Substitutions in a minibinder against a DUF4242 domain-containing protein

The surface this binder covers, on a bacterial DUF4242 domain-containing protein, is a patch of β-strands with exposed hydrophobic side chains, bordered by loops and helices rich in acidic residues. The binder has 77 residues and lays its first two helices across that patch. All structures and outcomes here are computed predictions, and no affinity has been measured.

Target sequence: MVKEHFSRHYLVVHTFVSDEARKAYLTPPERRDPPEKRQSERQWAMNSNGEFAQCMQTWVGNDDFLYCHWMAESEDDVYRQLDEFGLEGNVVSSMVSEMFQFMSAYRDSDQILQQFPEESDKW

Starting binder: SKKAKALLVFLERLKRSAQETSPGNKSSIQEIAVLLSMARKKIRELKANGEASPEEIEELYRVHIEASLEYLKLKAQ

Modelled complex:
Amino acid sequence: MVKEHFSRHYLVVHTFVSDEARKAYLTPPERRDPPEKRQSERQWAMNSNGEFAQCMQTWVGNDDFLYCHWMAESEDDVYRQLDEFGLEGNVVSSMVSEMFQFMSAYRDSDQILQQFPEESDKW
Amino acid sequence: SKKAKALLVFLERLKRSAQETSPGNKSSIQEIAVLLSMARKKIRELKANGEASPEEIEELYRVHIEASLEYLKLKAQ
Repeated sequence: MVKEHFSRHYLVVHTFVSDEARKAYLTPPERRDPPEKRQSERQWAMNSNGEFAQCMQTWVGNDDFLYCHWMAESEDDVYRQLDEFGLEGNVVSSMVSEMFQFMSAYRDSDQILQQFPEESDKW
Repeated sequence: SKKAKALLVFLERLKRSAQETSPGNKSSIQEIAVLLSMARKKIRELKANGEASPEEIEELYRVHIEASLEYLKLKAQ
């Protein structure tokens, strides 16, 4: 099942549904997994690409919150993908907010800065 | 609704984070403030889009107020 690409950007803030889920998620790989089973950044990226949405970046804040950049075609598709990964309701609860512009030094692109949405043109 | 339930759980955990954060941890205090602001905007969005019942919206605002009070106590220390 192939999806050519996603077009919309979402900031997704996760919190853990329980202290047990938080501990399981935050346990360092070296204390949880043998070396051959630890995910590289590349493997994480491959495993984060789903049918309905893809997680593009993740940031660990304090112990309570994770911040992620997702791409999808709708907010509902982000939740659907979280469900398919077994995350929403089982590991995390999520607040999903659409973001209108994404720029990243890591893309190394010549993309011209986009105008903000019409309702935001009073910047 | 699924989105309202998820946001309610998120807000309850945000309240707990405010209760458990050390007063000297200024970065975490600021993080909580930002998340409270984002959550309030999300509640307004759910209401405007008809994605939550009036009862769900009332509960979301109630928990948001509770979390905001914990943040204010934390900030005042």

At the outset, binder Leu7, Phe10 and Leu14 on helix 1, with Leu35 and Met38 on helix 2, cover target Val13, Phe65, Tyr67 and Met95. Around them, the binder's lysines and arginines pair with target Asp19, Glu75, Asp76 and Asp83. Each candidate makes substitutions in the binder, starting from the best design so far, and is compared with that design.

1. Lys42Arg and Asn49Arg both fall on helix 2. Lys42 pairs with target Glu75, rests on Met95 and hydrogen-bonds to the Val96 backbone, while Asn49 has no steady partner. Scored against the target, the candidate shows a predicted gain in affinity. Arg42 keeps the lysine's contacts and adds a hydrogen bond to target Tyr79, and Arg49 also pairs with Glu75. More positive charge probably suits this acidic edge, though either substitution could be responsible. Both are carried forward.

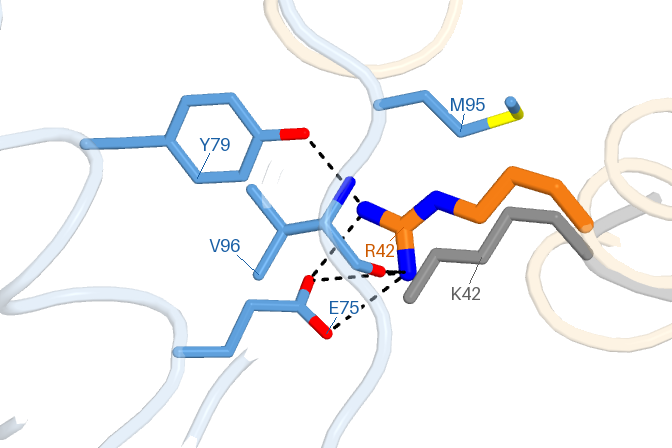
Lys42Arg, with the old side chain gray, the new one orange, and target Glu75, Tyr79, Met95 and Val96 blue. Only one of the repeated predictions is pictured each time, with dashes for its possible hydrogen bonds; the description keeps to bonds found in a majority of the models.

2. Leu7Glu replaces a helix 1 leucine lying on target Met95, and Glu31Asp shortens a helix 2 side chain that hydrogen-bonds to target Tyr67. The pair is worth a look, because it is predicted to impair binding severely. No reliable binding arrangement emerges, so any explanation is tentative: a carboxylate is costly to bury against methionine, and aspartate may fall short of the tyrosine.

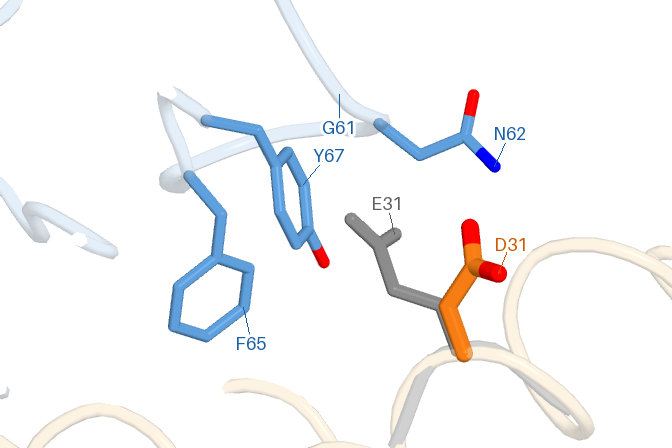
Glu31Asp, laid onto the earlier design's pose, near target Asn62, Phe65 and Tyr67.

3. Phe10Leu and Arg13Tyr alter the middle of helix 1. Phe10 covers target Val13, Thr15, Phe65 and Met95, while Arg13 forms salt bridges with target Asp19 and Asp64 and bonds to the Phe16 backbone. Our calculations indicate that the pair strongly disfavors complex formation. Leu10 reaches only Phe65 and Met95, and Tyr13 hydrogen-bonds to Asp64 but loses the salt bridges. Thinner packing and lost charge pairing probably both contribute.

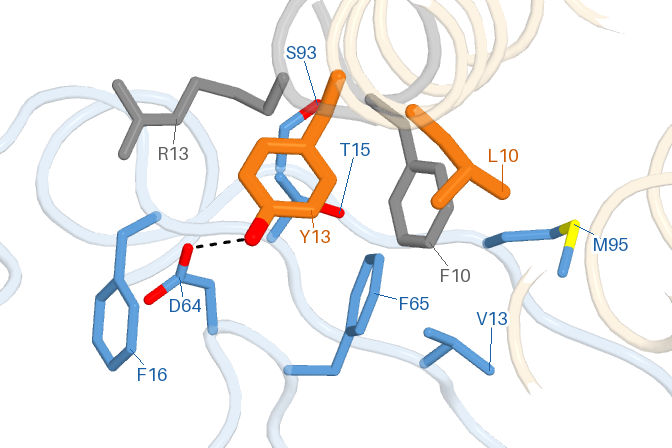
Arg13Tyr and Phe10Leu with target Val13, Thr15, Asp64, Phe65 and Met95.

4. Arg16Asn and Ser17His lie further along helix 1, where Arg16 pairs with target Asp19 and Ser17 touches target Phe65. The candidate shows essentially no change in predicted affinity and is not kept. Asn16 has no steady contact, and His17 still meets Phe65. Unless the two effects cancel, the Arg16 salt bridge seems dispensable, perhaps because binder Arg13 engages the same aspartate.

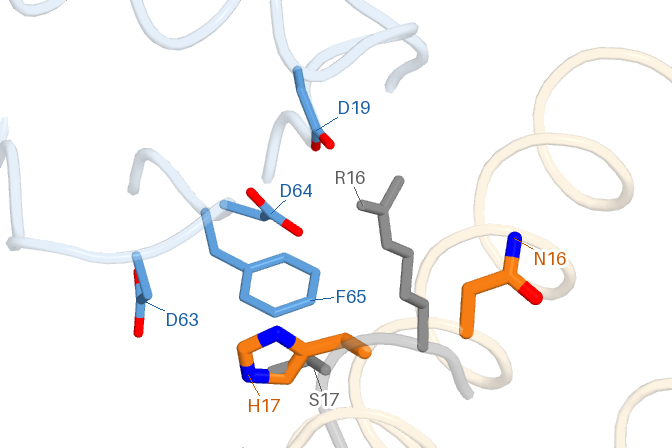
Ser17His and Arg16Asn with target Asp19, Asp63, Asp64 and Phe65.

5. Ser17Phe, on its own, replaces that same serine beside target Phe65. It is predicted to improve binding, and it joins the best design so far. The new ring lies against both Phe65 and Asp63 of the target. A large nonpolar side chain plausibly extends the buried patch more effectively than a small serine or a more polar histidine.

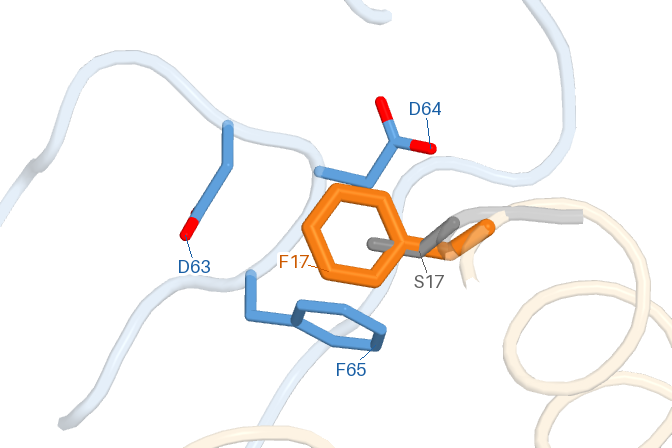
Ser17Phe beside target Asp63, Asp64 and Phe65.

6. Glu31Gly and Arg42Ala trim two helix 2 side chains, the first bonded to target Tyr67 and the second engaging target Glu75, Tyr79, Met95 and Val96. The calculations indicate that complex formation is strongly disfavored. Gly31 makes no steady contact, Ala42 only grazes Met95, and binder Leu35 comes away from Tyr67. Losing polar anchors on both sides of the patch is the likely cause, and glycine may also loosen the helix.

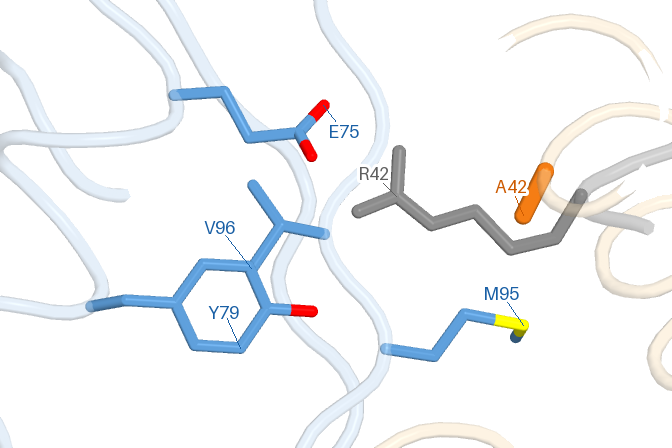
Arg42Ala with target Glu75, Tyr79, Met95 and Val96.

7. Arg13Met replaces the arginine bridging target Asp19 and Asp64, and Leu35Val shortens the helix 2 leucine seated on target Val13, Phe65 and Tyr67. Scored against the target, this candidate shows a large loss in predicted affinity. Met13 touches target Thr15 and Val17 but cannot pair with the acids, and Val35 retains only Phe65. Contacts near the start of helix 1 also rearrange, suggesting that the binder sits somewhat differently.

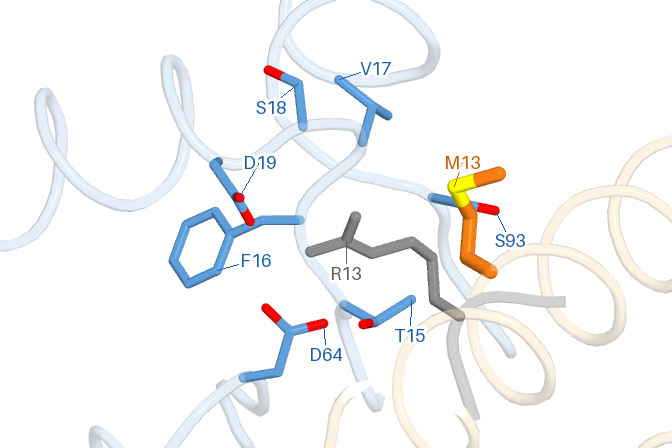
Arg13Met with target Thr15, Val17, Asp19 and Asp64.

8. Ala6His enlarges a helix 1 residue whose backbone bonds to target Ser93, and Glu31Thr replaces the partner of target Tyr67. Together they are expected to impair binding. His6 gains a hydrogen bond to target Glu88, but Thr31 merely brushes Tyr67. Binder Leu35 also loses that tyrosine, and binder Arg42 its bond to target Val96. The losses along helix 2 seem to outweigh the new contact.

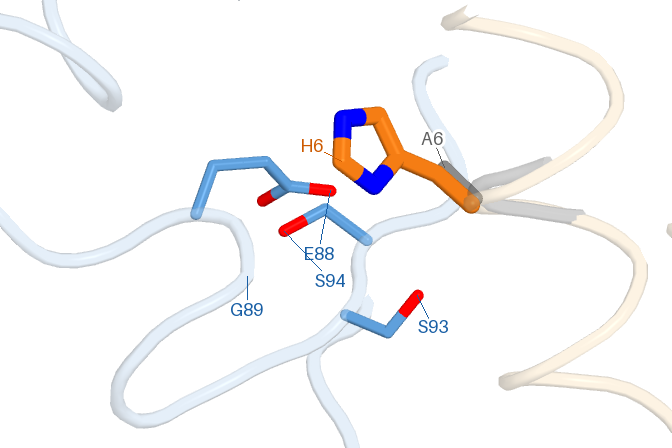
Ala6His with target Glu88, Gly89, Ser93 and Ser94.

9. Lys2His changes the helix 1 lysine paired with target Asp83, and Leu35Glu changes the leucine on target Val13, Phe65 and Tyr67. Our calculations indicate that the pair strongly disfavors complex formation, and the binder cannot be placed with confidence. Burying an acid in the hydrophobic center is the likelier problem, although giving up the lysine's charge may add to it.

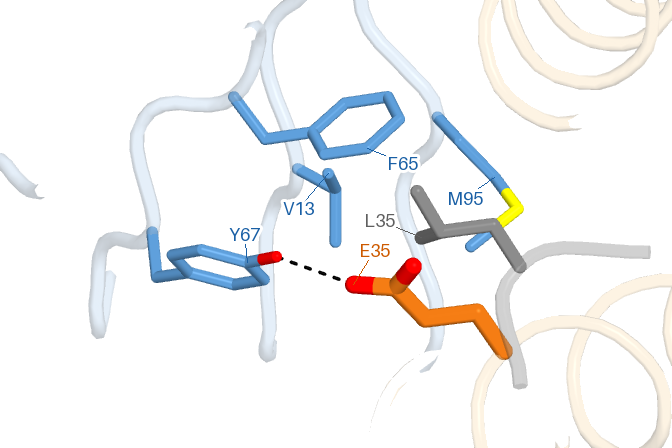
Leu35Glu with target Val13, Phe65, Tyr67 and Met95.

10. Phe17Arg exchanges the ring lying on target Asp63 and Phe65, while Ala39Thr enlarges a helix 2 alanine that just reaches target Met95. The result is a large predicted loss in affinity, with no dependable model of the complex. Despite the nearby acids, arginine may be a poor replacement for a nonpolar ring, but this pair alone cannot apportion the loss.

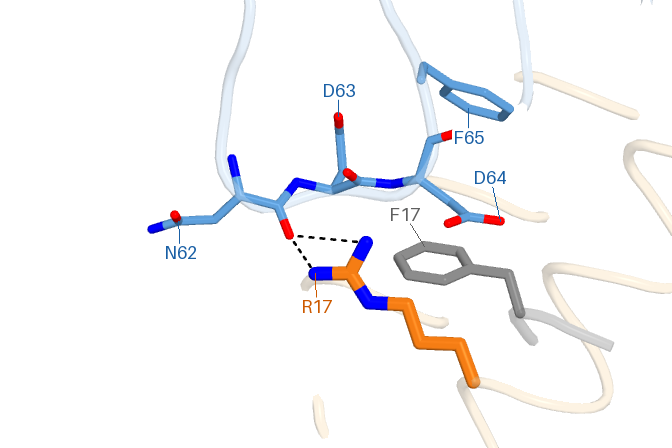
Phe17Arg with target Asn62, Asp63, Asp64 and Phe65.

11. Ala39Thr now comes alone, at the same glancing contact with target Met95. It is worth a look, because it is predicted to impair binding, though less than the preceding pair, which suggests that Phe17Arg carries its own cost. Thr39 packs against Met95, while binder Arg42 loses its hydrogen bond to target Tyr79. The branched, polar side chain may crowd a spot better suited to alanine.

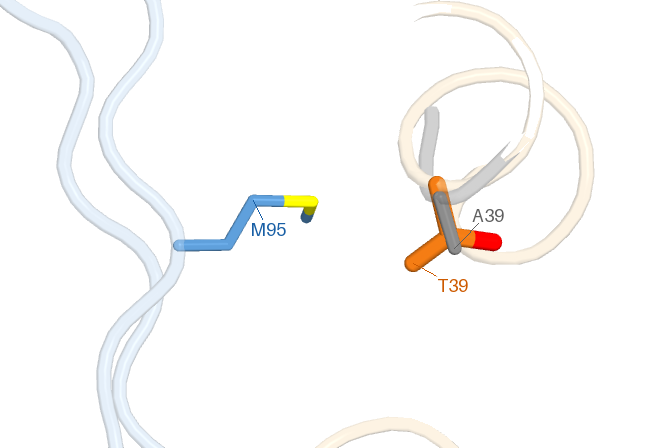
Ala39Thr beside target Met95.

12. Phe10Trp and Leu35Lys change two residues that share target Val13 and Phe65 at the center of the patch. By our calculations, complex formation is strongly disfavored, and no trustworthy placement is found. Lysine, like glutamate before it, would bring a charge onto nonpolar surface at binder position 35. Tryptophan may also be too bulky, though its effect cannot be separated.

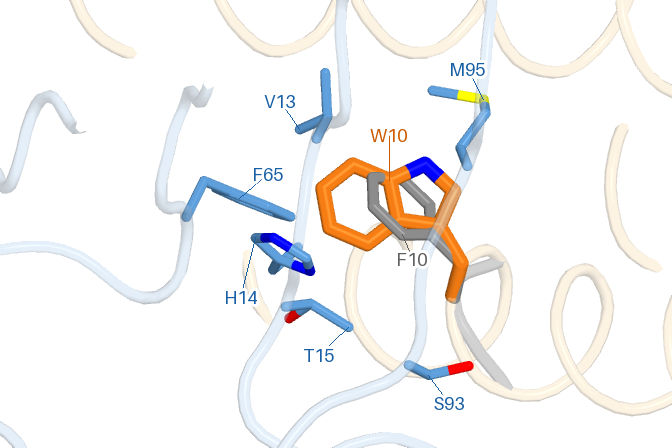
Phe10Trp, laid onto the earlier design's pose, with target Val13, Thr15, Phe65 and Met95.

13. Arg13Phe replaces the partner of target Asp19 and Asp64, and Arg49Lys replaces a partner of target Glu75. Scored against the target, the candidate shows a steep fall in predicted affinity, and its position on the surface is uncertain. Lysine preserves the charge at binder position 49, so suspicion falls mainly on the phenylalanine, whose ring offers neither salt bridges nor a conventional hydrogen bond.

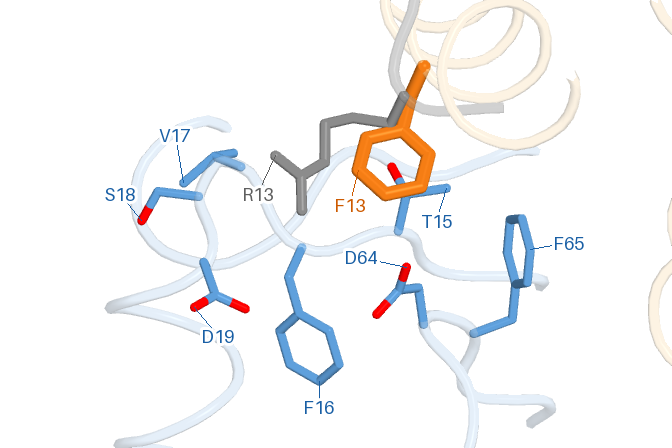
Arg13Phe with target Thr15, Phe16, Asp19 and Asp64.

14. Phe10Tyr adds a hydroxyl to the ring covering target Val13, His14, Thr15, Phe65 and Met95, and Arg16Asn again replaces a partner of target Asp19. The pair is predicted to impair binding greatly. Tyr10 no longer reaches His14 or Thr15, Asn16 has no steady partner, and binder Leu35 loses target Val13. Since Arg16Asn appears tolerated in candidate 4, the likelier cause is a hydroxyl that fits poorly in a snug site.

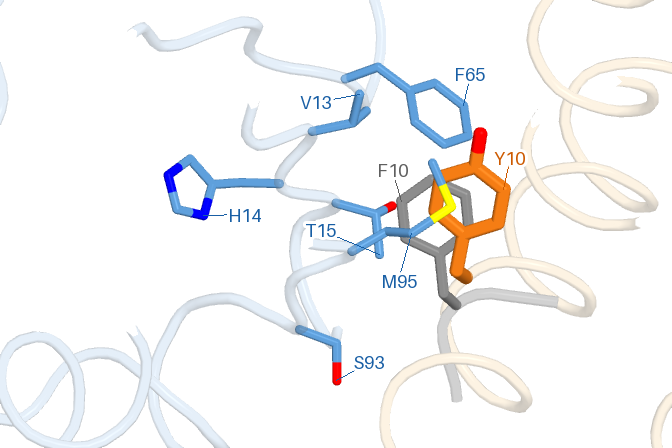
Phe10Tyr with target Val13, His14, Thr15, Phe65 and Met95.

15. Arg42Lys restores the original residue where arginine engages target Glu75, Tyr79, Met95 and Val96. Our calculations indicate that it is roughly neutral toward complex formation, so Arg42 stays. Lysine gives up the Tyr79 hydrogen bond but keeps the salt bridge and the backbone bond. Either base seems to serve, which points to Asn49Arg as the main source of the gain in candidate 1.

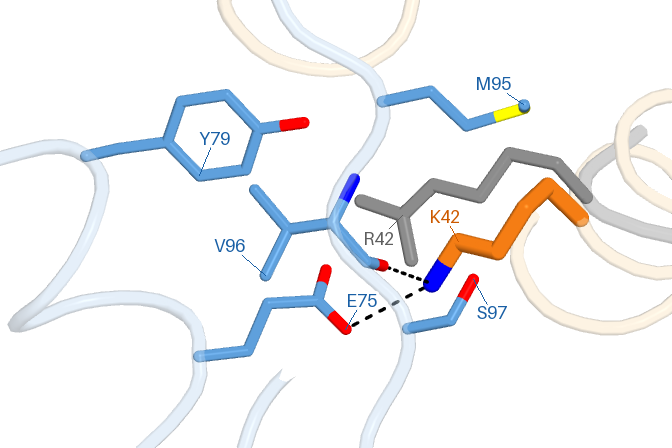
Arg42Lys with target Glu75, Tyr79, Met95 and Val96.

16. Ala6Ser adds a hydroxyl where the binder backbone bonds to target Ser93, and Tyr61Thr changes a helix 3 residue with no steady target contact. The candidate shows a predicted gain in affinity, and both substitutions are carried forward. Ser6 keeps the backbone bond and adds hydrogen bonds to target Glu88, Ser93 and the Ser94 backbone, while Thr61 stays off the interface. That network is the natural explanation, although an indirect effect of Thr61 remains possible.

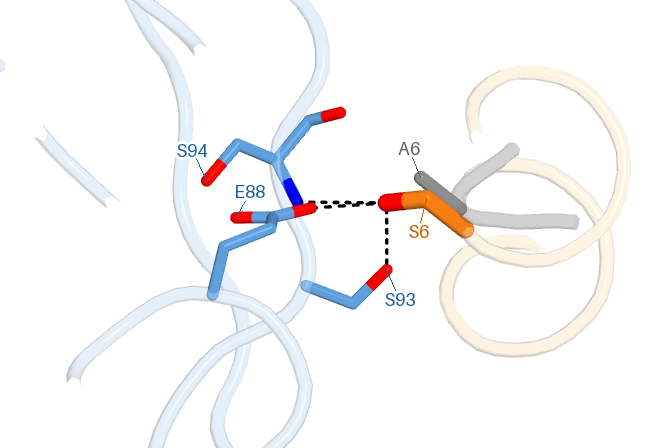
Ala6Ser with target Glu88, Ser93 and Ser94.

17. Arg13Ala truncates the arginine that runs along target Thr15 to Asp19 and pairs with Asp64, and Glu31Asp shortens the partner of target Tyr67. The combination is expected to impair binding severely. Ala13 touches only Thr15, and Asp31 loses Tyr67 while staying near the like charge of target Asp63. Both positions lose favorable contacts while a repulsion remains, which probably explains the drop.

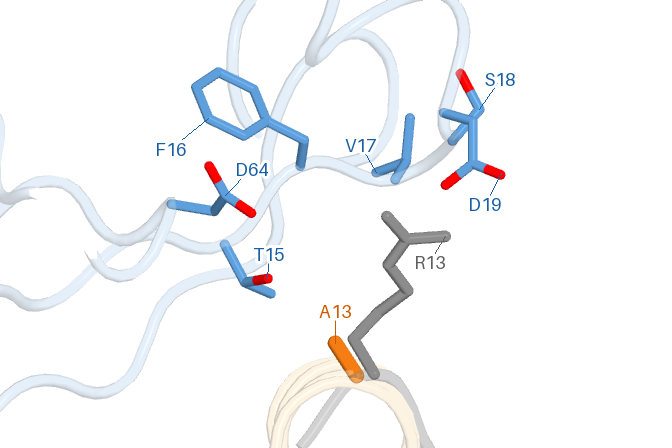
Arg13Ala with target Thr15, Phe16, Asp19 and Asp64.

The best design overall is candidate 16, which carries Ala6Ser, Ser17Phe, Lys42Arg, Asn49Arg and Tyr61Thr. It is predicted to bind far better than the starting design, and its interface is modelled with confidence.

Final binder: SKKAKSLLVFLERLKRFAQETSPGNKSSIQEIAVLLSMARKRIRELKARGEASPEEIEELTRVHIEASLEYLKLKAQ

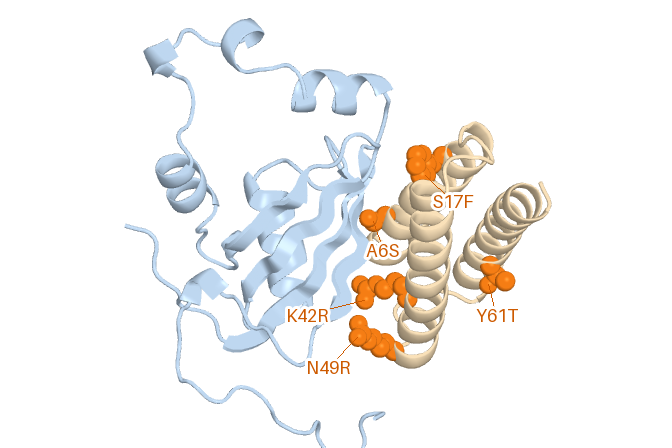
The final complex, with the target pale blue, the binder pale orange and the side chains that differ from the start as orange spheres.

The predictions favor a closely fitted nonpolar center over target Val13, Phe65, Tyr67 and Met95. On the binder, that means phenylalanine at positions 10 and 17, leucine at 35 and a small alanine at 39. Around this center they favor binder Arg13 between target Asp19 and Asp64, arginine or lysine at binder position 42 with Arg49 facing target Glu75, and binder Glu31 long enough to reach target Tyr67. A serine at binder position 6 appears to suit target Glu88 and Ser93.

The predictions argue against charges at binder positions 7, 17 and 35, a different size or polarity at 10, added bulk at 39, a shorter side chain at 31 or 35, and loss of the positive charge at 13 or 42. Most of these warnings rest on paired substitutions, so they are firmer as a pattern than for any single residue.